# Mutations in an antibody Fv directed at NERD

The target is zinc finger CCCH domain-containing protein 19 (NERD) from Arabidopsis thaliana.

Target sequence: SDETMEWASKELLDLVVHMRRGDRSFLPMLEVQTLLLAYIKRYNLRDPRRKSQVICDSRLQNLFGKSHVGHFEMLNLLDSHFLK

Starting Fv, numbered sequentially along each chain: VH: QVQLVESGGGVVQPGRSLRLSCTASGFTFGGWDMHWVRQAPGKGLEWVAAMGWDGRDKFYADSVKGRFTISRDNSKNILFLQMDSLRLEDTAVYYCARDDWADAFDIWGQGTLVTFSS VL: DIQMTQSPSSVSASVGDRVTITCRASQGILWWLAWYQQKPGKAPKLLIYTASSLQSGVPSRFSGSGSGSDFTLTISSLQPEDFATYYCQQTSVFPYTFGGGTKVEHK

Here is the predicted structure of the unmutated complex.
Amino acid sequence: SDETMEWASKELLDLVVHMRRGDRSFLPMLEVQTLLLAYIKRYNLRDPRRKSQVICDSRLQNLFGKSHVGHFEMLNLLDSHFLK
Amino acid sequence: QVQLVESGGGVVQPGRSLRLSCTASGFTFGGWDMHWVRQAPGKGLEWVAAMGWDGRDKFYADSVKGRFTISRDNSKNILFLQMDSLRLEDTAVYYCARDDWADAFDIWGQGTLVTFSS
Amino acid sequence: DIQMTQSPSSVSASVGDRVTITCRASQGILWWLAWYQQKPGKAPKLLIYTASSLQSGVPSRFSGSGSGSDFTLTISSLQPEDFATYYCQQTSVFPYTFGGGTKVEHK
């Protein structure tokens, strides 16, 4: 099916499609990282008291499985969301 | 005042080890990601390593992987760089820098020089 | 790795001149780019973050522009204290790579 042929998990594609206005074409890891940082800044998800932390909204909770995630921690977690 | 101060640089022989320290003051050190950046004499800036706020997440430039180890002691507000198997190409001033969450490195130390005896 | 190509490598200028320095990323980095000033024997000093935001305490003659892969630092009227080396840095992905630097020197 189309889902088994996708380059990324459902959760990652949801973020990518949202930020790219419906474009679900492949993005390499480096471009996904750039987009993720832009998402976090756009929705003001950085913890103002601990600059290393992100306060996850519902989309990032689905993606990372946590209500709070470290900046560097989330970069390490992204790898498992790339399929194929 | 917010300040970073590096120490531990010096003159060494190739193959030897050094441990650099970066002491932080004037901010809550344990809430910040930190970096090491180096600059060879007369050359540009080169990112070396990154350390997550709690000491768990570590990243290294390819040129230093397997030889350098970044660590931190949040109870003493110190960031470390353990440099093993030193080579002539590691000659540089080493800076520590505070990460303002991907915006930029907003606070830098004044650096500590690592050189080799001829 | 993302390579950052900075040009020119040096520029000779006089006080009062408008100086423009460019930085190009090997792939798109949106606006995740910082500019630093460094004087001999000193640590780099942050000037601009996120491509165009002026760091607190930095004179308004410094400005940044661009997004994607092409970025510009402009000094609208060069002052004597602005003779220095300038570096761009991408902050979107590790390794956080720097441009090769641009030395602004007295004509």
């Amino acid at each position: 099916s189309d889902e088994t042929m996708e380059w990324a998990s459902k959760e990652l594609l949801d973020l990518v499609v949202h930020m790219r206005r419906g474009d679900r074409s492949f993005l390499p890891m480096l471009e996904v990282q750039t987009l993720l940082l832009a998402y976090i800044k756009r929705y003001n998800l950085r913890d103002p008291r601990r600059k290393s932390q992100v306060i996850c909204d519902s989309r990032l909770q689905n993606l990372f499985g946590k209500s709070h995630v470290g900046h560097f921690e989330m970069l390490n977690l992204l790898d498992s969301h790339f399929l194929k | 005042q917010v300040q970073l101060v590096e120490s531990g640089g010096g003159v060494v022989q190739p193959g030897r080890s050094l441990r650099l320290s970066c002491t932080a003051s004037g901010f809550t050190f344990g809430g910040w990601d930190m970096h090491w950046v180096r600059q060879a004499p007369g050359k540009g800036l080169e990112w070396v390593a990154a350390m997550g706020w709690d000491g768990r997440d570590k990243f290294y430039a390819d040129s230093v992987k397997g030889r350098f180890t970044i660590s931190r002691d949040n109870s003493k507000n110190i960031l470390f760089l353990q440099m093993d198997s030193l080579r002539l190409e590691d000659t540089a001033v080493y800076y520590c820098a505070r990460d303002d969450w991907a915006d930029a490195f907003d606070i830098w130390g004044q650096g500590t020089l690592v050189t080799f005896s001829s | 790795d993302i390579q950052m190509t900075q040009s020119p490598s040096s520029v000779s200028a006089s006080v009062g001149d408008r100086v423009t320095i460019t930085c190009r990323a090997s792939q798109g980095i949106l606006w995740w780019l910082a500019w630093y000033q460094q004087k001999p024997g000193k640590a780099p000093k942050l000037l601009i973050y996120t491509a165009s935001s002026l760091q607190s305490g930095v004179p308004s003659r410094f400005s940044g522009s661009g997004s994607g892969s092409d970025f510009t630092l402009t000094i609208s009227s060069l002052q004597p204290e602005d003779f220095a080396t300038y570096y761009c840095q991408q902050t979107s992905v590790f390794p956080y790579t720097f441009g090769g630097g641009t030395k602004v020197e007295h004509k």

All structures and changes in binding described here are computed predictions, not laboratory measurements.

Step 1. The model indicates that VH D100→W greatly weakens the interface relative to the starting design, which serves as the first reference. VH D100, in CDR-H3, forms a salt bridge with target K51, whereas the mutant cannot be placed on the target with confidence. Tryptophan removes the complementary charge and adds considerable bulk, and either change could account for the loss. The aspartate is retained.

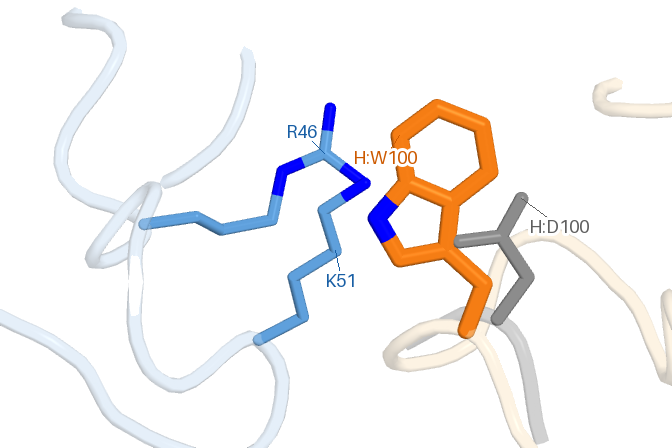
VH D100→W beside target R46 and K51, with the old side chain in gray, the new one in orange and target residues in blue. Dashes in these pictures mark polar contacts in a single prediction; the text follows the consensus of the predictions, so the two can differ.

Step 2. The predicted effect of VH G31→D is to strengthen binding greatly. The glycine, in CDR-H1, makes a backbone hydrogen bond to target S52. Aspartate keeps this bond, rests against target R50 and adds main-chain hydrogen bonds with the backbone of target K51 and S52. VH W101 also gains a hydrogen bond to the backbone of target Q53. An acidic residue plausibly suits this basic target loop and helps the two backbones pair. The mutant becomes the reference.

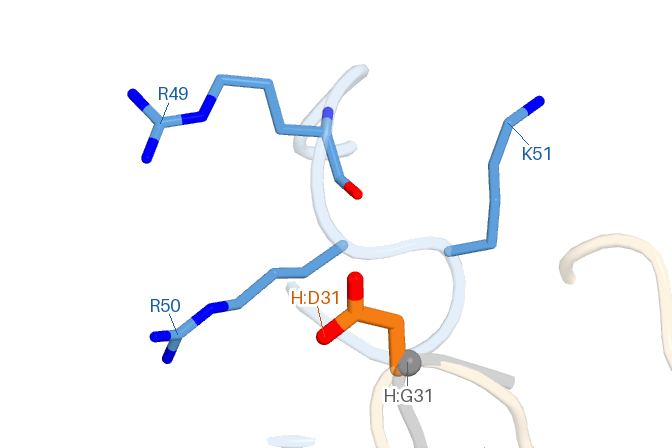
VH G31→D with target R49, R50 and K51.

Step 3. Set against the reference, VL W31→S is about equivalent in predicted binding. The CDR-L1 tryptophan lies against A38 and K41 on a target helix, while serine only grazes K41. Elsewhere, hydrogen bonds appear from VL Q27 to target T34 and from the VL F94 backbone to target Q33. Either the ring contributes little or these bonds offset its loss. The mutation is not carried forward.

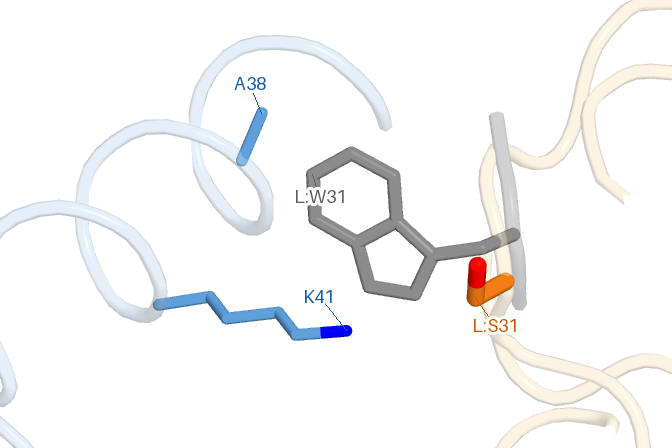
VL W31→S with target A38 and K41.

Step 4. Bearing VH W53→N, the Fv is predicted to bind with essentially unchanged strength. The CDR-H2 tryptophan covers target S52 and Q53; asparagine hydrogen-bonds to both and stays in close contact with S52. These polar residues appear to accept a small amide as readily as an aromatic surface. VL I2 also meets target L30, while VH R56 approaches the like charge of target K66. The reference stands.

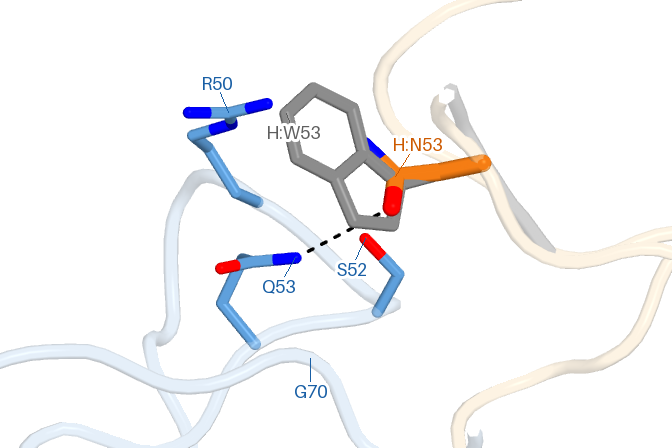
VH W53→N with target R50, S52, Q53 and G70.

Step 5. VL W31→N seems not to matter for predicted binding. A hydrogen bond to target K41 replaces the ring's contacts with target A38 and K41, and VH R56 again lies near target K66. Since both serine and asparagine are tolerated, a large side chain is probably dispensable at this position. Neither offers a clear gain, and the tryptophan stays.

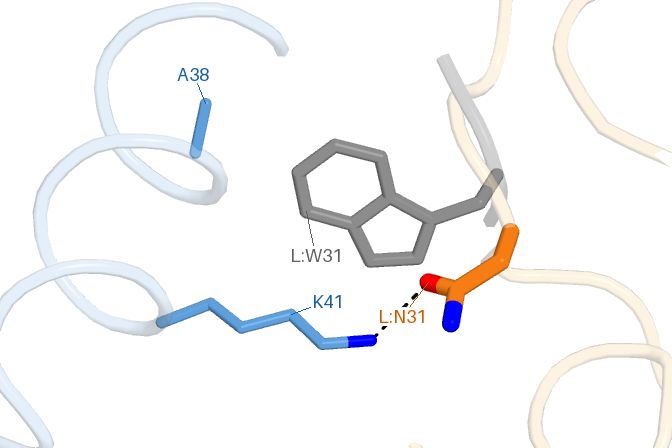
VL W31→N with target A38 and K41.

Step 6. If the Fv undergoes VL V93→H, its complex with the target is expected to form more readily. The valine, in CDR-L3, sits against target L30 and Q33. Histidine preserves both contacts and adds hydrogen bonds to target T34 and the backbone of target L30. A ring that can both pack and hydrogen-bond seems to suit this partly polar helix, enough to outweigh the loss of the VL S92 bond to target T34 and the VL W32 contact with target K41. The mutation joins VH G31→D in the reference.

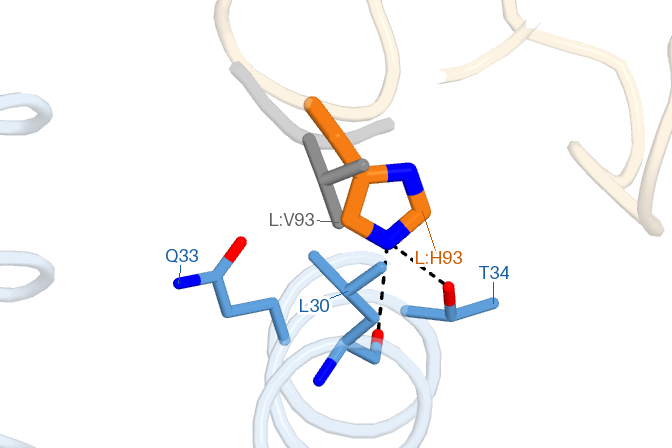
VL V93→H with target L30, Q33 and T34.

Step 7. According to the model, VH D31→Y/W53→L/W101→E weakens the interface severely. In the reference, VH D31 pairs with the target backbone at K51 and S52, and VH W53 covers target S52 and Q53. VH W101, in CDR-H3, lodges among target L37, I40, R46, K51, S52, Q53, V54 and H71. No reliable arrangement emerges for the mutant complex. Placing a charged glutamate in the partly hydrophobic site of VH W101 is a likely cause, although the effects of the three mutations cannot be separated. None is kept.

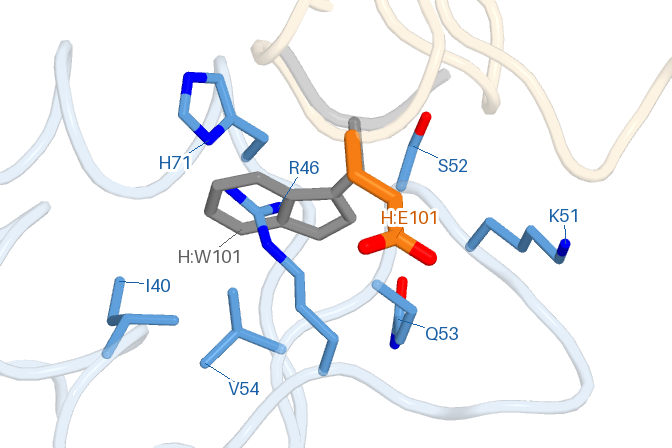
VH W101→E with target I40, R46, K51, S52, Q53, V54 and H71.

Step 8. What VH W101→Y/VL S92→H does to predicted binding is weaken it greatly. Beyond its extensive packing, VH W101 makes hydrogen bonds with target R46, K51 and Q53, whereas VL S92, in CDR-L3, only brushes target T34 and L37. The mutant's position on the target is too uncertain to assign contacts. Tyrosine may fail to reproduce the shape and hydrogen bonding of the indole, but crowding by the new VL histidine could also contribute. The reference is unchanged.

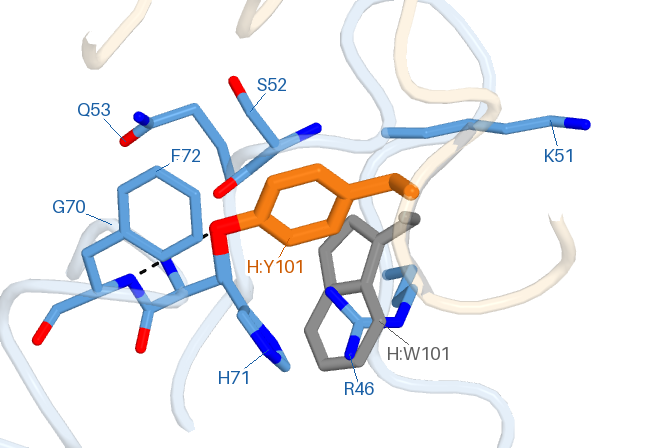
VH W101→Y with target R46, K51, S52, Q53, G70, H71 and F72.

Step 9. Compared with the reference, VH M51→I/VH W53→Y/VL S92→N is slightly stronger in predicted binding. At VH 51, in CDR-H2, isoleucine makes the same marginal contact with target F72 as methionine, and VH Y53 covers target S52 and Q53 as tryptophan does. The clearest local change is at VL N92, which fits against target T34 and hydrogen-bonds to it. Its neighbor VL H93 gives up its bonds to target L30 and T34 and exchanges packing against target Q33 for a hydrogen bond, while VH W101 reaches target M74. The small gain may reflect this rearrangement, but no single mutation can be credited. All three enter the reference.

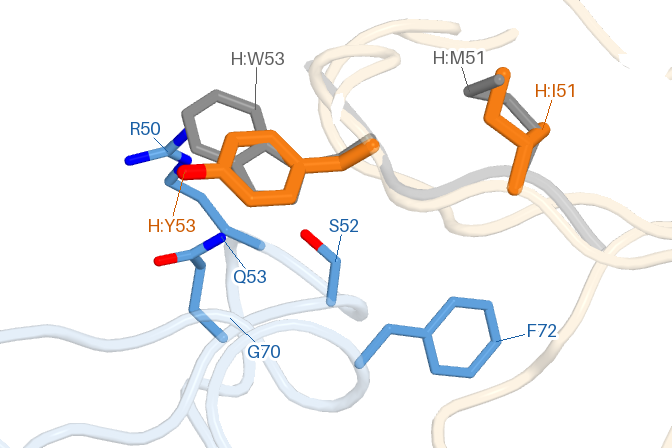
VH M51→I/W53→Y with target R50, S52, Q53, G70 and F72.

Step 10. Carrying VH A102→Y, the Fv is predicted to bind far less strongly. The CDR-H3 alanine lightly touches target H71, and tyrosine makes only glancing contact with target K41 and R46. The larger changes lie elsewhere: VH D100 loses its salt bridge to target K51, VH D31 its backbone bond with the same lysine, and VH W101 its contact with target L37. New contacts from VH W101 to target D47 and P48, and a hydrogen bond from VH Y53 to target Q53, do not compensate. The added bulk appears to shift CDR-H3 on the target, and alanine is retained.

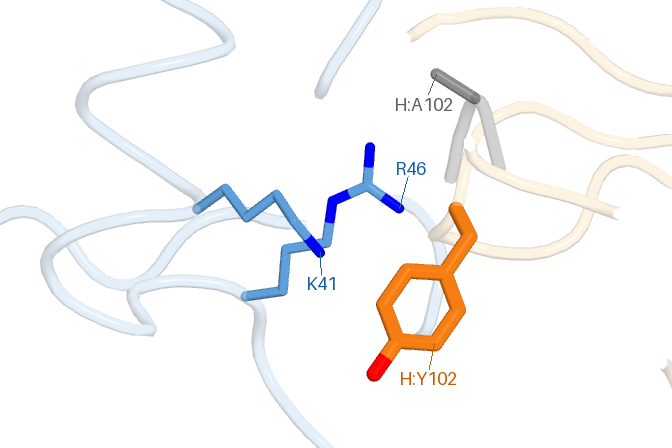
VH A102→Y with target R46 and K41, the previous Fv superposed on the new pose.

Step 11. VH D99→M seems, in the prediction, to hurt binding. This CDR-H3 aspartate lies just within reach of target K51 and F72, and methionine makes no consistent target contact. VH D31 exchanges a salt bridge with target R50 for one with R49, and VH D100 and W101 gain polar contacts with target R46 and H71, respectively. However, VH D57 no longer rests against target E73, nor VH F59 against target N76. The aspartate may therefore act indirectly, by organizing the loops or complementing the nearby positive charge. It is retained.

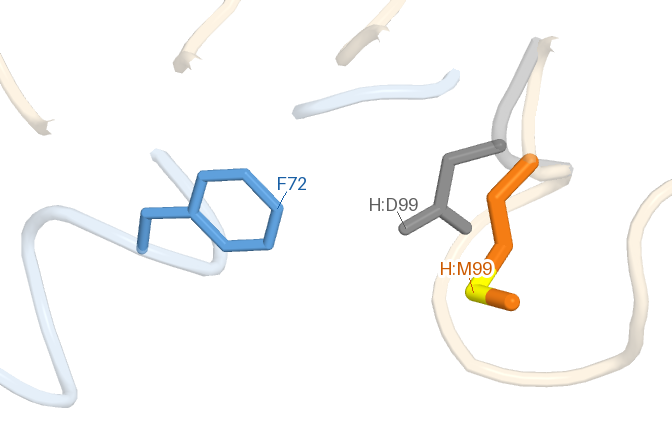
VH D99→M with target F72.

Step 12. If the Fv acquires VH D103→W/VL L30→S/VL H93→L, the complex is expected to form far less readily. In the reference, VH D103 of CDR-H3 forms a salt bridge with target R46, and VL L30 of CDR-L1 leans on target T34. VL H93 contacts target L30 and hydrogen-bonds to target Q33. The mutant yields no dependable binding geometry. Losing a charge pair, a nonpolar contact and a hydrogen bond together could explain this, though their shares are unknown. The mutations are set aside.

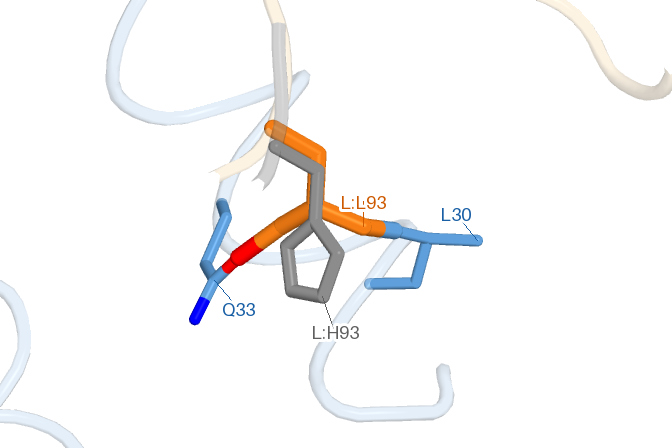
VL H93→L with target L30 and Q33.

Step 13. The model suggests that VL T50→D leaves the interface about as strong as before. The CDR-L2 threonine scarcely reaches target K41, whereas aspartate forms a salt bridge with it. At the same time, packing is lost between VH W101 and target M74 and between VL N92 and target T34. These losses, or the cost of stripping water from the charges, may cancel the benefit of the new pair. The reference keeps threonine.

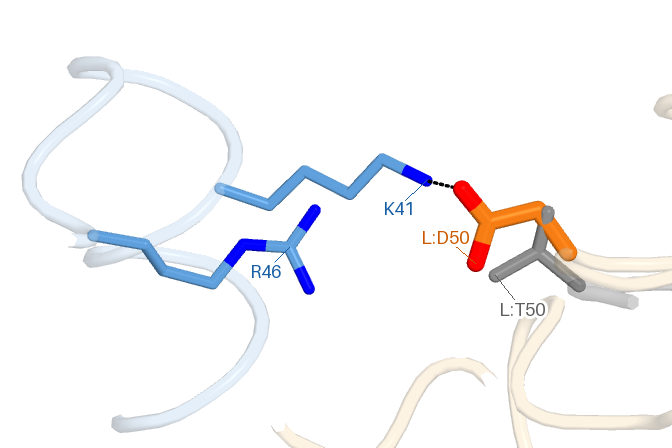
VL T50→D with target K41 and R46.

Step 14. The computed effect of VH D99→Y is to weaken binding greatly. Tyrosine trades the aspartate's marginal contacts with target K51 and F72 for a similarly faint one with target H71. VH G30 and Y53 gain contacts with target R50, and VH Y53 hydrogen-bonds to target Q53. Meanwhile, VH D31 loses its backbone bond with target K51, and VH D33 and D57 lose their packing against target S52 and E73, respectively. As with methionine, a larger, uncharged residue appears to disturb the seating of the neighboring loops. The mutation is not adopted.

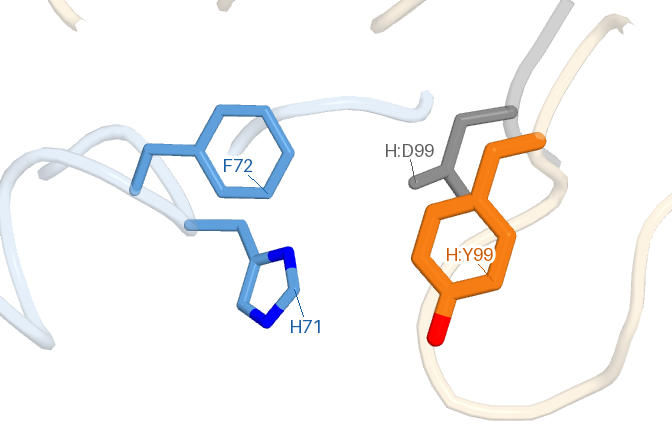
VH D99→Y with target H71 and F72.

The best design of the series is the reference established in step 9, which carries VH G31→D/M51→I/W53→Y and VL S92→N/V93→H. Its interface is modelled with confidence, and its predicted binding is far stronger than that of the starting Fv.

Final Fv: VH: QVQLVESGGGVVQPGRSLRLSCTASGFTFGDWDMHWVRQAPGKGLEWVAAIGYDGRDKFYADSVKGRFTISRDNSKNILFLQMDSLRLEDTAVYYCARDDWADAFDIWGQGTLVTFSS VL: DIQMTQSPSSVSASVGDRVTITCRASQGILWWLAWYQQKPGKAPKLLIYTASSLQSGVPSRFSGSGSGSDFTLTISSLQPEDFATYYCQQTNHFPYTFGGGTKVEHK

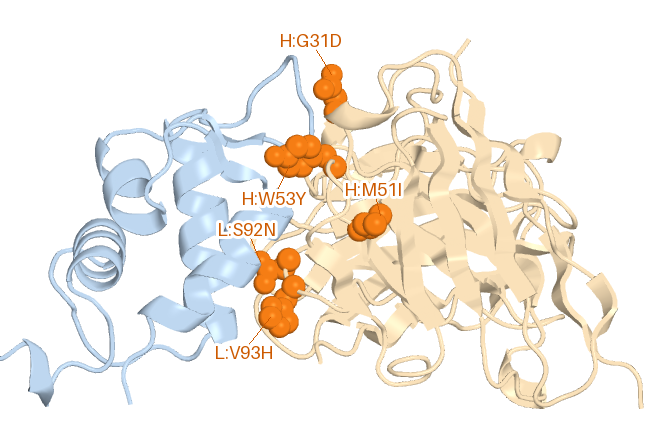
The final complex, with the target in pale blue, the Fv in pale orange and the side chains that differ from the start as orange spheres.

Against this target, the predictions favor an interface centered on a tryptophan at VH 101, set among target L37, I40, V54, H71 and the loop from R46 to S52, although this tryptophan is never mutated alone. Around it they favor acidic residues facing that basic loop: VH D31 at target R50, VH D100 at target K51 and, on less direct evidence, VH D103 at target R46. At the target helix bearing L30, Q33 and T34, they favor side chains that both pack and hydrogen-bond, namely histidine at VL 93 and possibly asparagine at VL 92. VH D33, A50, D57 and F59 and VL F94 surround target F72, but their preferences are untested.

VL 31 and VH 53 accept either aromatic or small polar residues, and an added salt bridge from VL 50 brings no clear predicted gain. The changes the predictions most clearly disfavor are bulky replacements for the short CDR-H3 residues VH D99, D100 and A102, even where the original side chain has little direct contact with the target.